# Reading the interface between a minibinder and MraZ

The target is the bacterial transcriptional regulator MraZ: MFLGEYRHSIDAKGRLAIPARFRAELEGGLVITRGLDPCLHIYPKAQWEPLAEKLSNLPVSEPAVRALRRNFFTGAFACEMDKQGRVLIPPALRQYAGLDGDVVIAGLNTYIEVWSAVRWEQELPRFEAGASSLAEQLSNLGIVF

The starting minibinder has 65 residues: SKAVKDHIIAMIGKMIYRTLEKIVSLLLKLKAGKDVKKTIKQIQEASQDLQDLIKLAKRIAAEPN

A model of the two together, with the target as the first chain:
């Protein structure tokens, strides 16, 4: 269970401290991947395995399956925390997410997102505007929350 | 599981979006009149990639949870 928002920084070698509250669930190993947004995902092994298994069982004879697997697996890295609870984020993933200094580590219950602080601040207005617009549209259709 | 299916469909959706961006970029290149024959071939290939991704998303969405 990963909840809340934490602010940290990534050092020059690409090491990032995992919030202490998140470490127990990651003790068995973790996988860092490209996110669906311009961020990173961190999965506990138990959350990674069903997803990886589903993708691995798709028929590789199909070009779209190969493209999907290539996109997913080449951006995925199995990692372990060091004794200080830090993970080393590979350079390719740091480039993908724009990680260079200040980062936000956000809990999404079953997995973790890692954002550059700049990109996170750009996304907050979109989250708030989108939620407000959706609630307004549903209210106009007579659906009350 | 439904959560796994939804995640994979979201991944395919992102790949579809990127393929559409590529097609738009290629259409702009075609309008500029440079490398027309090569550009048309690239558009045809990207269109096929797009169709293949849509079919895959539909198949996964149709699977039992």
């Amino acid at each position: 269970m990963f909840l809340g928002e934490y602010r940290h920084s990534i050092d020059a070698k690409g090491r990032l401290a995992i919030p202490a509250r998140f470490r127990a669930e990651l003790e068995g190993g973790l996988v860092i991947t490209r996110g669906l947004d311009p961020c990173l995902h961190i999965y506990p092994k138990a959350q990674w395995e069903p997803l990886a298994e589903k993708l691995s069982n798709l028929p590789v004879s199909e070009p779209a399956v190969r493209a999907l697997r290539r996109n997913f697996f080449t951006g995925a890295f199995a990692c372990e925390m060091d004794k200080q609870g830090r993970v080393l984020i590979p350079p390719a993933l740091r480039q993908y997410a724009g990680l260079d200094g200040d980062v936000v580590i956000a809990g999404l219950n079953t997995y973790i997102e890692v954002w550059s602080a700049v990109r996170w601040e750009q996304e907050l207005p979109r989250f708030e505007a989108g939620a407000s617009s959706l609630a307004e549209q549903l209210s106009n259709l007579g659906i009350v929350f | 599981s439904k959560a796994v299916k939804d995640h994979i469909i979201a991944m395919i959706g992102k790949m579809i979006y990127r393929t559409l961006e590529k097609i738009v970029s290629l259409l702009l290149k075609l309008k500029a009149g440079k490398d027309v024959k090569k550009t048309i071939k690239q558009i045809q290939e990207a269109s096929q990639d797009l169709q293949d991704l849509i079919k895959l998303a539909k198949r996964i969405a149709a699977e039992p949870n």

The binder's helix 1 lies across a largely hydrophobic patch of MraZ that includes Leu36, Leu51, Leu55, Leu68 and Phe72. Helix 2 meets the target's Leu58, Glu62, Ala64 and Val65. Every structure and binding effect here is computed, and none is measured. Each design makes replacements in the running best, initially the starting binder, and is compared with it.

## The central hydrophobic patch

What happens with M11K, K14E and E63R together? The binder's Met11 rests on the target's Leu36, Leu68 and Phe72, Lys14 hydrogen-bonds to the Leu36 backbone, and Glu63 pairs with the target's Lys54. Predicted affinity falls sharply, and no reliable pose emerges. Burying a charge and reversing two others could each be costly.

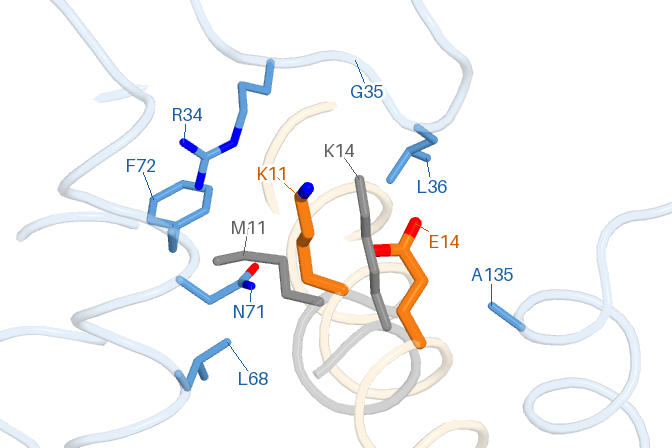
M11K and K14E near the target's Leu36, Leu68 and Phe72, with old side chains in gray, new ones in orange and target residues in blue. These views use one predicted model apiece and draw its polar contacts as dashes; a bond that most other predictions lack is treated as absent in the text.

How about A10G, M11L and I12Y? Beside Met11, the binder's Ala10 grazes the target's Leu36, and Ile12 sits against Leu68. The set is predicted to be harmful. The pose shifts: Leu11 trades the target's Leu68 for Asn71, Tyr12 keeps Leu68, and the binder's Val4 leaves Pro50 and Lys54. The new shapes may seat the helix less well, and glycine may loosen it.

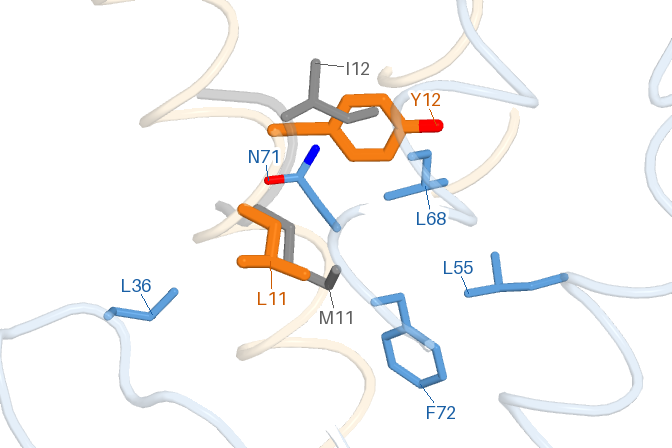
M11L and I12Y beside the target's Leu36, Leu68, Asn71 and Phe72.

What does L56I do on helix 2, where the binder's leucine covers the target's Ala64 and Val65? Predicted affinity falls. Isoleucine keeps both partners, but the binder's Met11 loses Leu68. Branching next to the backbone may suit this helix less well.

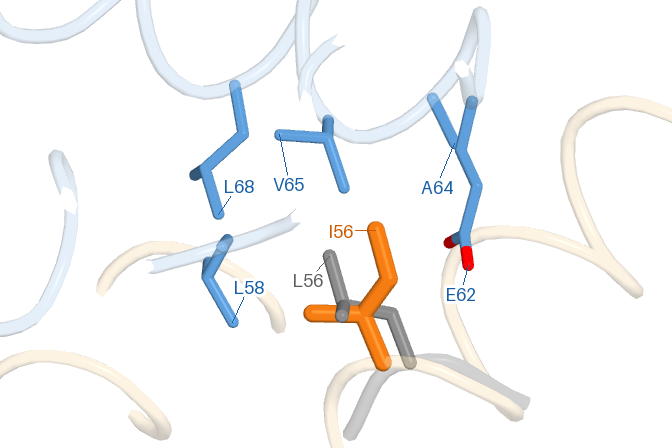
L56I near the target's Ala64 and Val65.

And I8V, M11P and I12F? The binder's Ile8 lies against the target's Leu51, Lys54 and Leu55, while Met11 and Ile12 share Leu68. This combination is predicted to be very harmful, leaving no dependable pose. Proline is the likeliest culprit, since it breaks a helix's backbone hydrogen bonding, but it is not tested alone here.

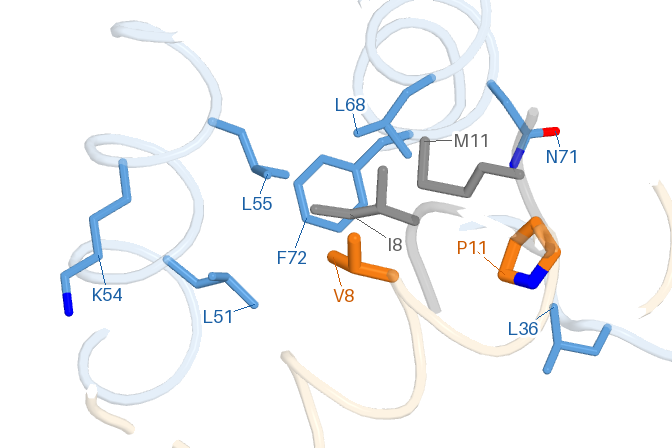
I8V and M11P facing the target's Leu51, Leu55, Leu68 and Phe72.

What does I8Y alone do at that contact with the target's Leu51, Lys54 and Leu55? Predicted affinity drops steeply, and the binder has no convincing placement. One possibility is that tyrosine's hydroxyl would be buried among nonpolar groups without a partner.

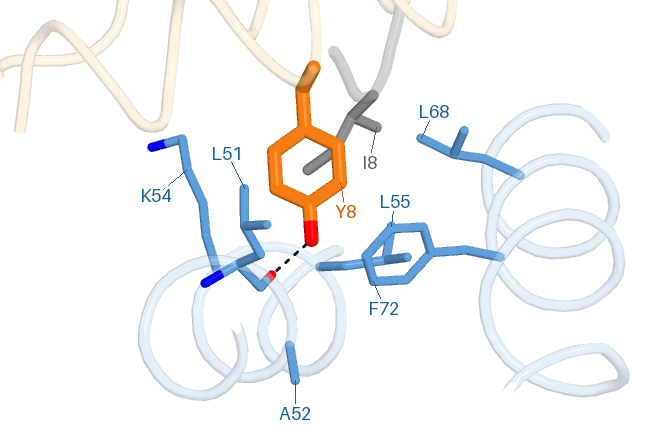
I8Y among the target's Leu51, Lys54, Leu55 and Phe72.

How does M15F fare, given that the binder's methionine touches the target's Ala67, Leu68 and Asn71? It is predicted to be harmful. Phenylalanine gains Leu36 and gives up Ala67, so a rigid ring may fit less comfortably than a flexible chain. The starting binder remains the running best.

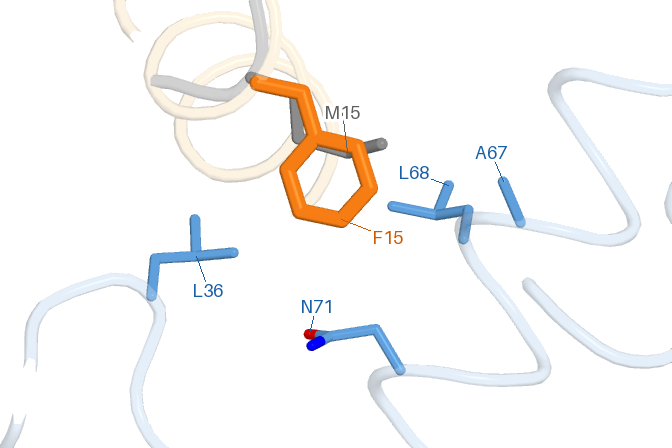
M15F near the target's Leu36, Ala67, Leu68 and Asn71, with the old binder laid onto the new pose.

## Along the two helices

What comes of L28K, at a helix 1 position with no lasting target contact? Predicted affinity rises, and this design becomes the running best. The lysine has no lasting contact either, so the interface does not explain the gain. An exposed position may simply prefer a charged side chain.

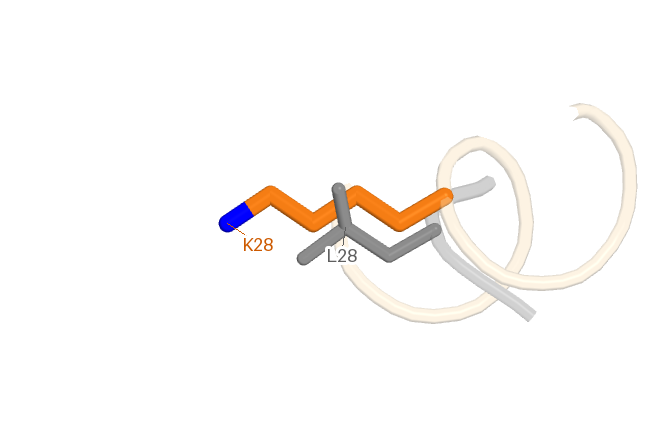
L28K, with no target residue close enough to draw.

What about I8W, G13Q and L53W? The binder's Ile8 meets the target's Leu51, Lys54 and Leu55, Gly13 has no regular partner, and Leu53 only brushes Ala64. The trio is predicted to be helpful, and all three carry forward into the new running best.

Trp8 keeps the old partners, adds the target's Leu68 and Phe72, and hydrogen-bonds to the Leu51 backbone. Unlike tyrosine, it may place its polar group just where a partner waits. Trp53 spreads over the target's Ala64, Ala67 and Leu68, while Gln13 makes no steady contact. The binder's Met11 gives up Leu68 and Phe72, and its Glu21 gains a salt bridge with the target's Arg126. More buried surface is a plausible reason, though this design cannot apportion the credit.

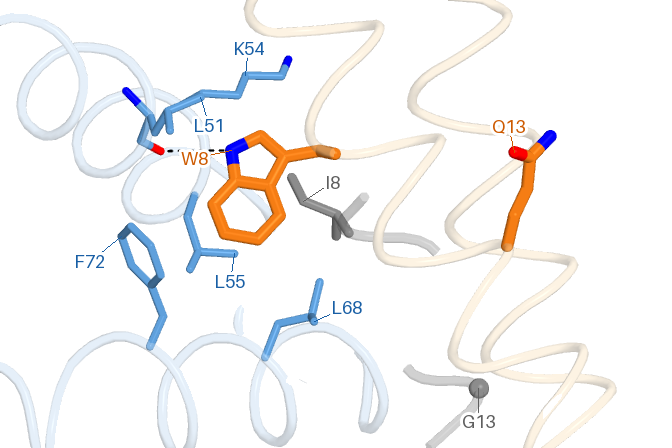
I8W and G13Q, shown with the target's Leu51, Leu55, Leu68 and Phe72.

Does R18L matter, when the binder's arginine hydrogen-bonds to the backbone of the target's Leu36? It is predicted to be harmless but brings no gain, so arginine stays. Leucine only skims the target's Leu36, Asp37 and Arg126, which suggests the hydrogen bond contributes little.

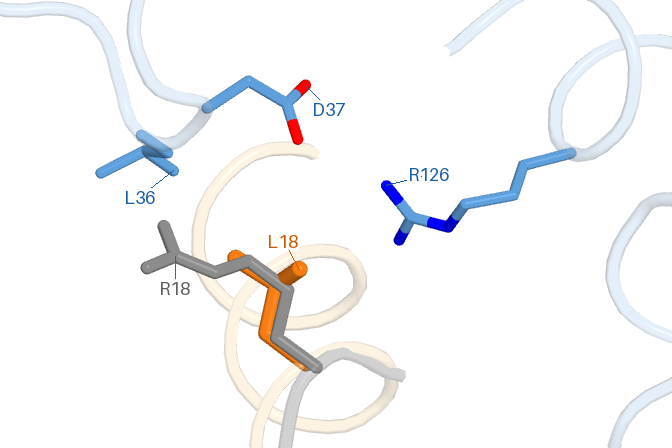
R18L beside the target's Leu36, Asp37 and Arg126.

## The contacts around the target's Glu62 and Lys54

Where do M15A, L56F and E63F lead? The binder's Met15 now rests on the target's Leu36, Leu56 on Ala64 and Val65, and Glu63 pairs with Lys54. Predicted affinity falls. Both phenylalanines reach the target's Leu58, but the salt bridge disappears, Ala15 hardly meets Leu36, and the binder's Ile12 loses Leu68. The added packing apparently fails to cover the losses.

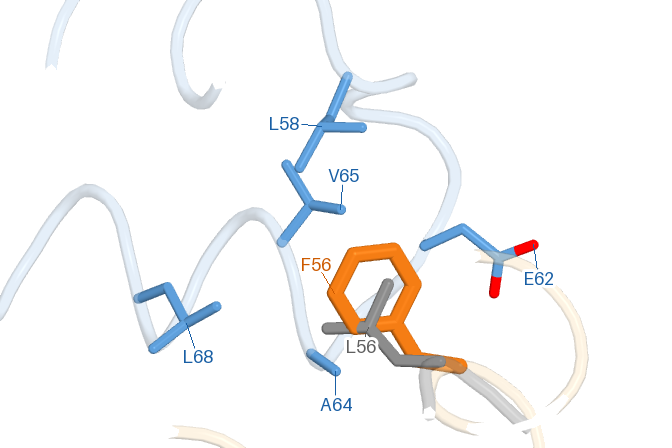
L56F among the target's Leu58, Glu62, Ala64 and Val65.

How do V4E, H7N and R59N play out? The binder's Val4 contacts the target's Pro50, Leu51 and Lys54, and His7 contacts Tyr43, Leu51 and Tyr111. Its Arg59 lies on the target's Pro59 and pairs with Glu62. The predicted harm is large, with no trustworthy pose. Likely costs include a charge on a nonpolar surface, a lost ring and a lost salt bridge.

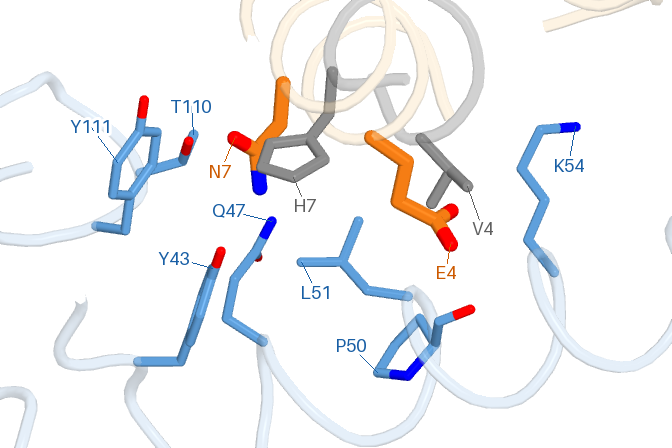
H7N and V4E near the target's Tyr43, Pro50, Leu51 and Tyr111.

What of K55Y, L56F and R59Q? The binder's Lys55 grazes the target's Glu62, Leu56 covers Ala64 and Val65, and Arg59 holds Pro59 and Glu62. Predicted affinity plunges. Tyr55 leans on Glu62 and Phe56 adds Leu58, but Gln59 keeps no steady contact, and the binder's Ile12 again loses Leu68. Removing two positive charges beside a glutamate may hurt, as may the bulkier ring at 56.

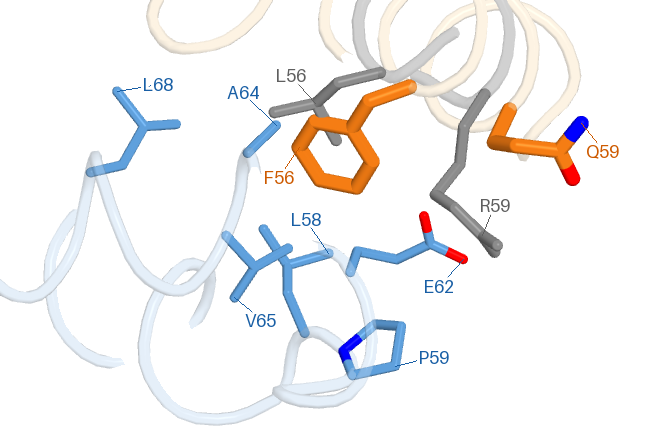
L56F and R59Q by the target's Leu58, Pro59, Glu62 and Val65.

## Around the target's Leu51 and Ala64

What follows from W8I, K28N and W53S? The binder's tryptophans cover the target's Leu51 and Ala64 regions and share Leu68, and its Lys28 now hydrogen-bonds to Gln137. These replacements are predicted to be severely harmful. The pose shifts, Ile8 retains only the target's Lys54 and Leu55, Ser53 scarcely reaches Ala64, and Asn28 loses the hydrogen bond. Lost nonpolar coverage probably accounts for much of the drop.

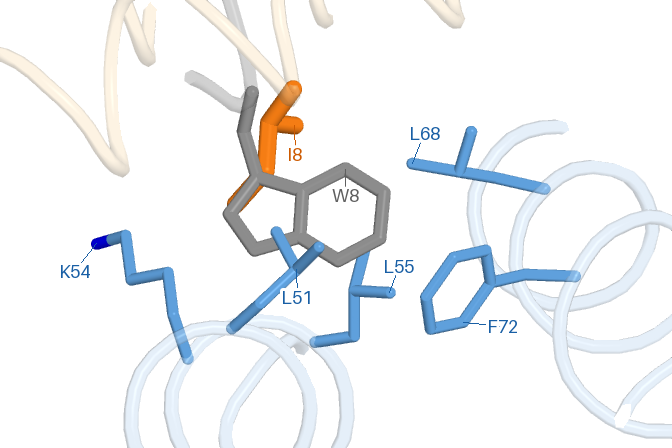
W8I facing the target's Leu51, Lys54, Leu55, Leu68 and Phe72.

And W53V by itself, where the binder's ring spans the target's Ala64, Ala67 and Leu68? Predicted affinity falls. Valine just brushes Ala64, and the binder's Ile12 loses Leu68. This isolates position 53 and suggests that tryptophan's reach matters, since the target's small alanines leave room to fill.

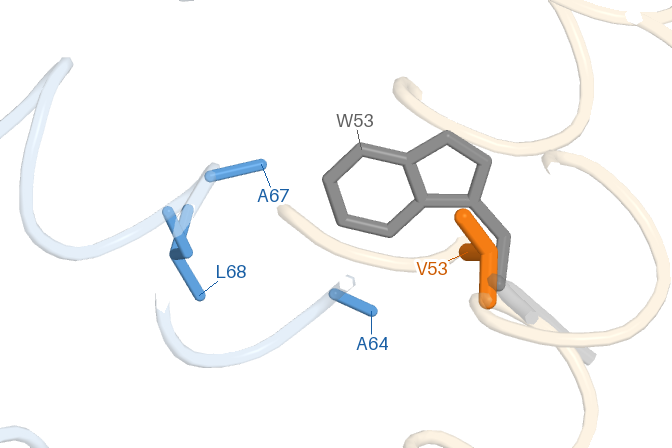
W53V opposite the target's Ala64, Ala67 and Leu68.

What does Q51K change, given that the binder's Gln51 has no consistent target partner? Predicted affinity holds level, and glutamine stays. Lysine finds no partner either, as expected for a position outside the interface.

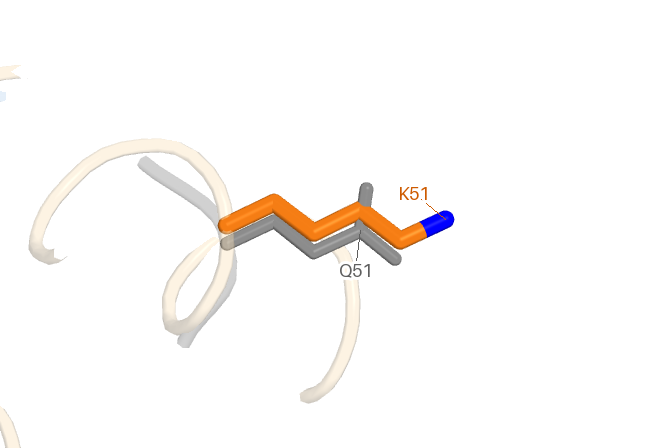
Q51K, with no target residue near enough to show.

How does H7P go, at the binder's contact with the target's Tyr43, Leu51 and Tyr111? It is predicted to be very harmful, and no credible pose remains. Proline removes the ring and probably distorts helix 1 right beside Trp8.

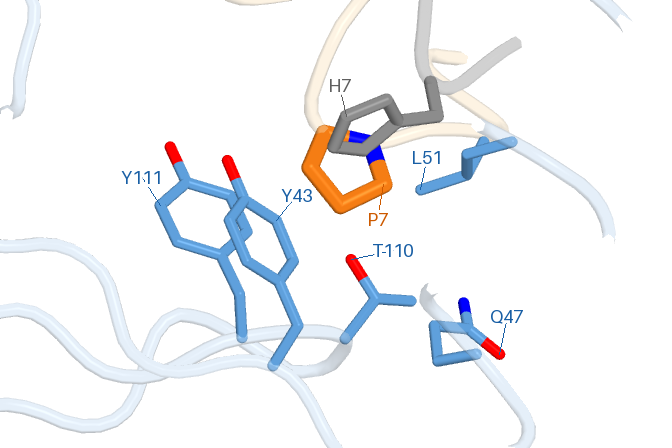
H7P near the target's Tyr43, Leu51 and Tyr111.

## The edges of the interface

What happens with Y17L, K55E and R59Q? The binder's Tyr17 rests on the target's Ala131, Lys55 grazes Glu62, and Arg59 holds Pro59 and Glu62. Predicted affinity declines. Leu17 only skims the target's Leu134, Glu55 has no steady contact, and Gln59 loses the salt bridge. Making this face more negative near Glu62 is a plausible cost, as is losing the tyrosine's packing.

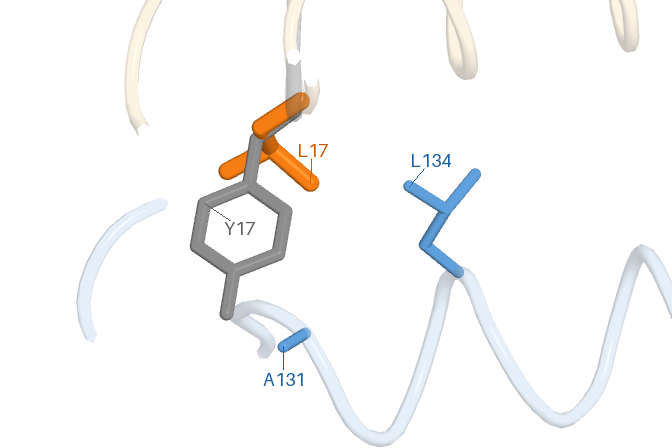
Y17L beside the target's Ala131 and Leu134.

How about D52N, where the binder's aspartate sits against the target's Pro63? The swap is predicted to be harmless, and with no gain it is not kept. Asparagine makes the same contact, so shape seems to count for more than charge here.

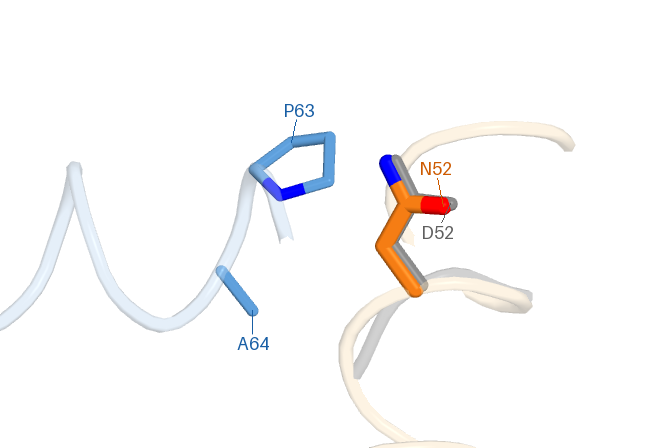
D52N next to the target's Pro63 and Ala64.

What does V24N do, given that the binder's valine touches the target's Leu134, Gln137 and Leu138? Predicted affinity is essentially unchanged, and valine stays. Asparagine loses those contacts, but the binder's Gln13 and Ile16 pick up Leu138, perhaps compensating.

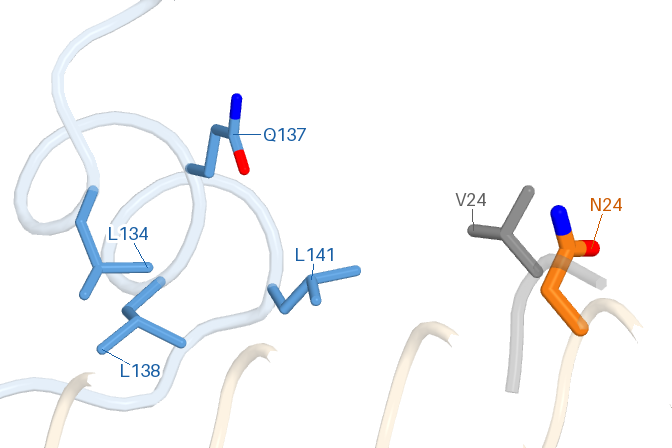
V24N near the target's Leu134, Gln137 and Leu138.

## What MraZ wants from a binder

The best design overall carries I8W, G13Q, L28K and L53W, and its predicted affinity is far above that of the starting binder.

Its sequence is: SKAVKDHWIAMIQKMIYRTLEKIVSLLKKLKAGKDVKKTIKQIQEASQDLQDWIKLAKRIAAEPN

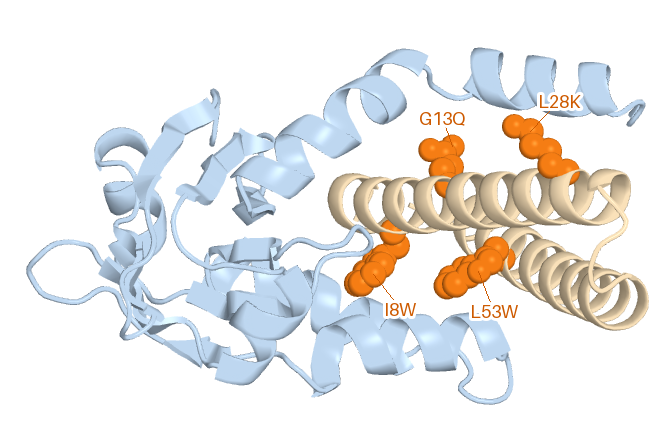
The whole final complex, with the target in pale blue, the binder in pale orange and side chains that differ from the start as orange spheres.

The predictions favor broad nonpolar coverage around the target's Leu68. The binder's Trp53 fills the space over Ala64 and Ala67, and has the most direct support. Its Trp8 spans the target's Leu51 to Phe72 and offers a hydrogen bond to the backbone, though its benefit is never isolated. Around them, the favored binder keeps small, nonpolar Val4, the His7 ring, flexible Met11 and Met15, aliphatic Ile12 and Leu56.

At the rim, the predictions favor lysine over leucine at binder position 28. They also lean toward keeping the binder's Arg59 opposite Glu62 and its Glu63 opposite Lys54, although these are only changed alongside other residues. Binder positions 18, 24, 51 and 52 each tolerate the one alternative tried.

The predictions argue against proline in helix 1, tyrosine at 8, phenylalanine at 15, small side chains at 53 and isoleucine at 56. On evidence from combined replacements only, they also discourage phenylalanine at 56 and charges at 4 or 11, where the binder faces the target's hydrophobic patch.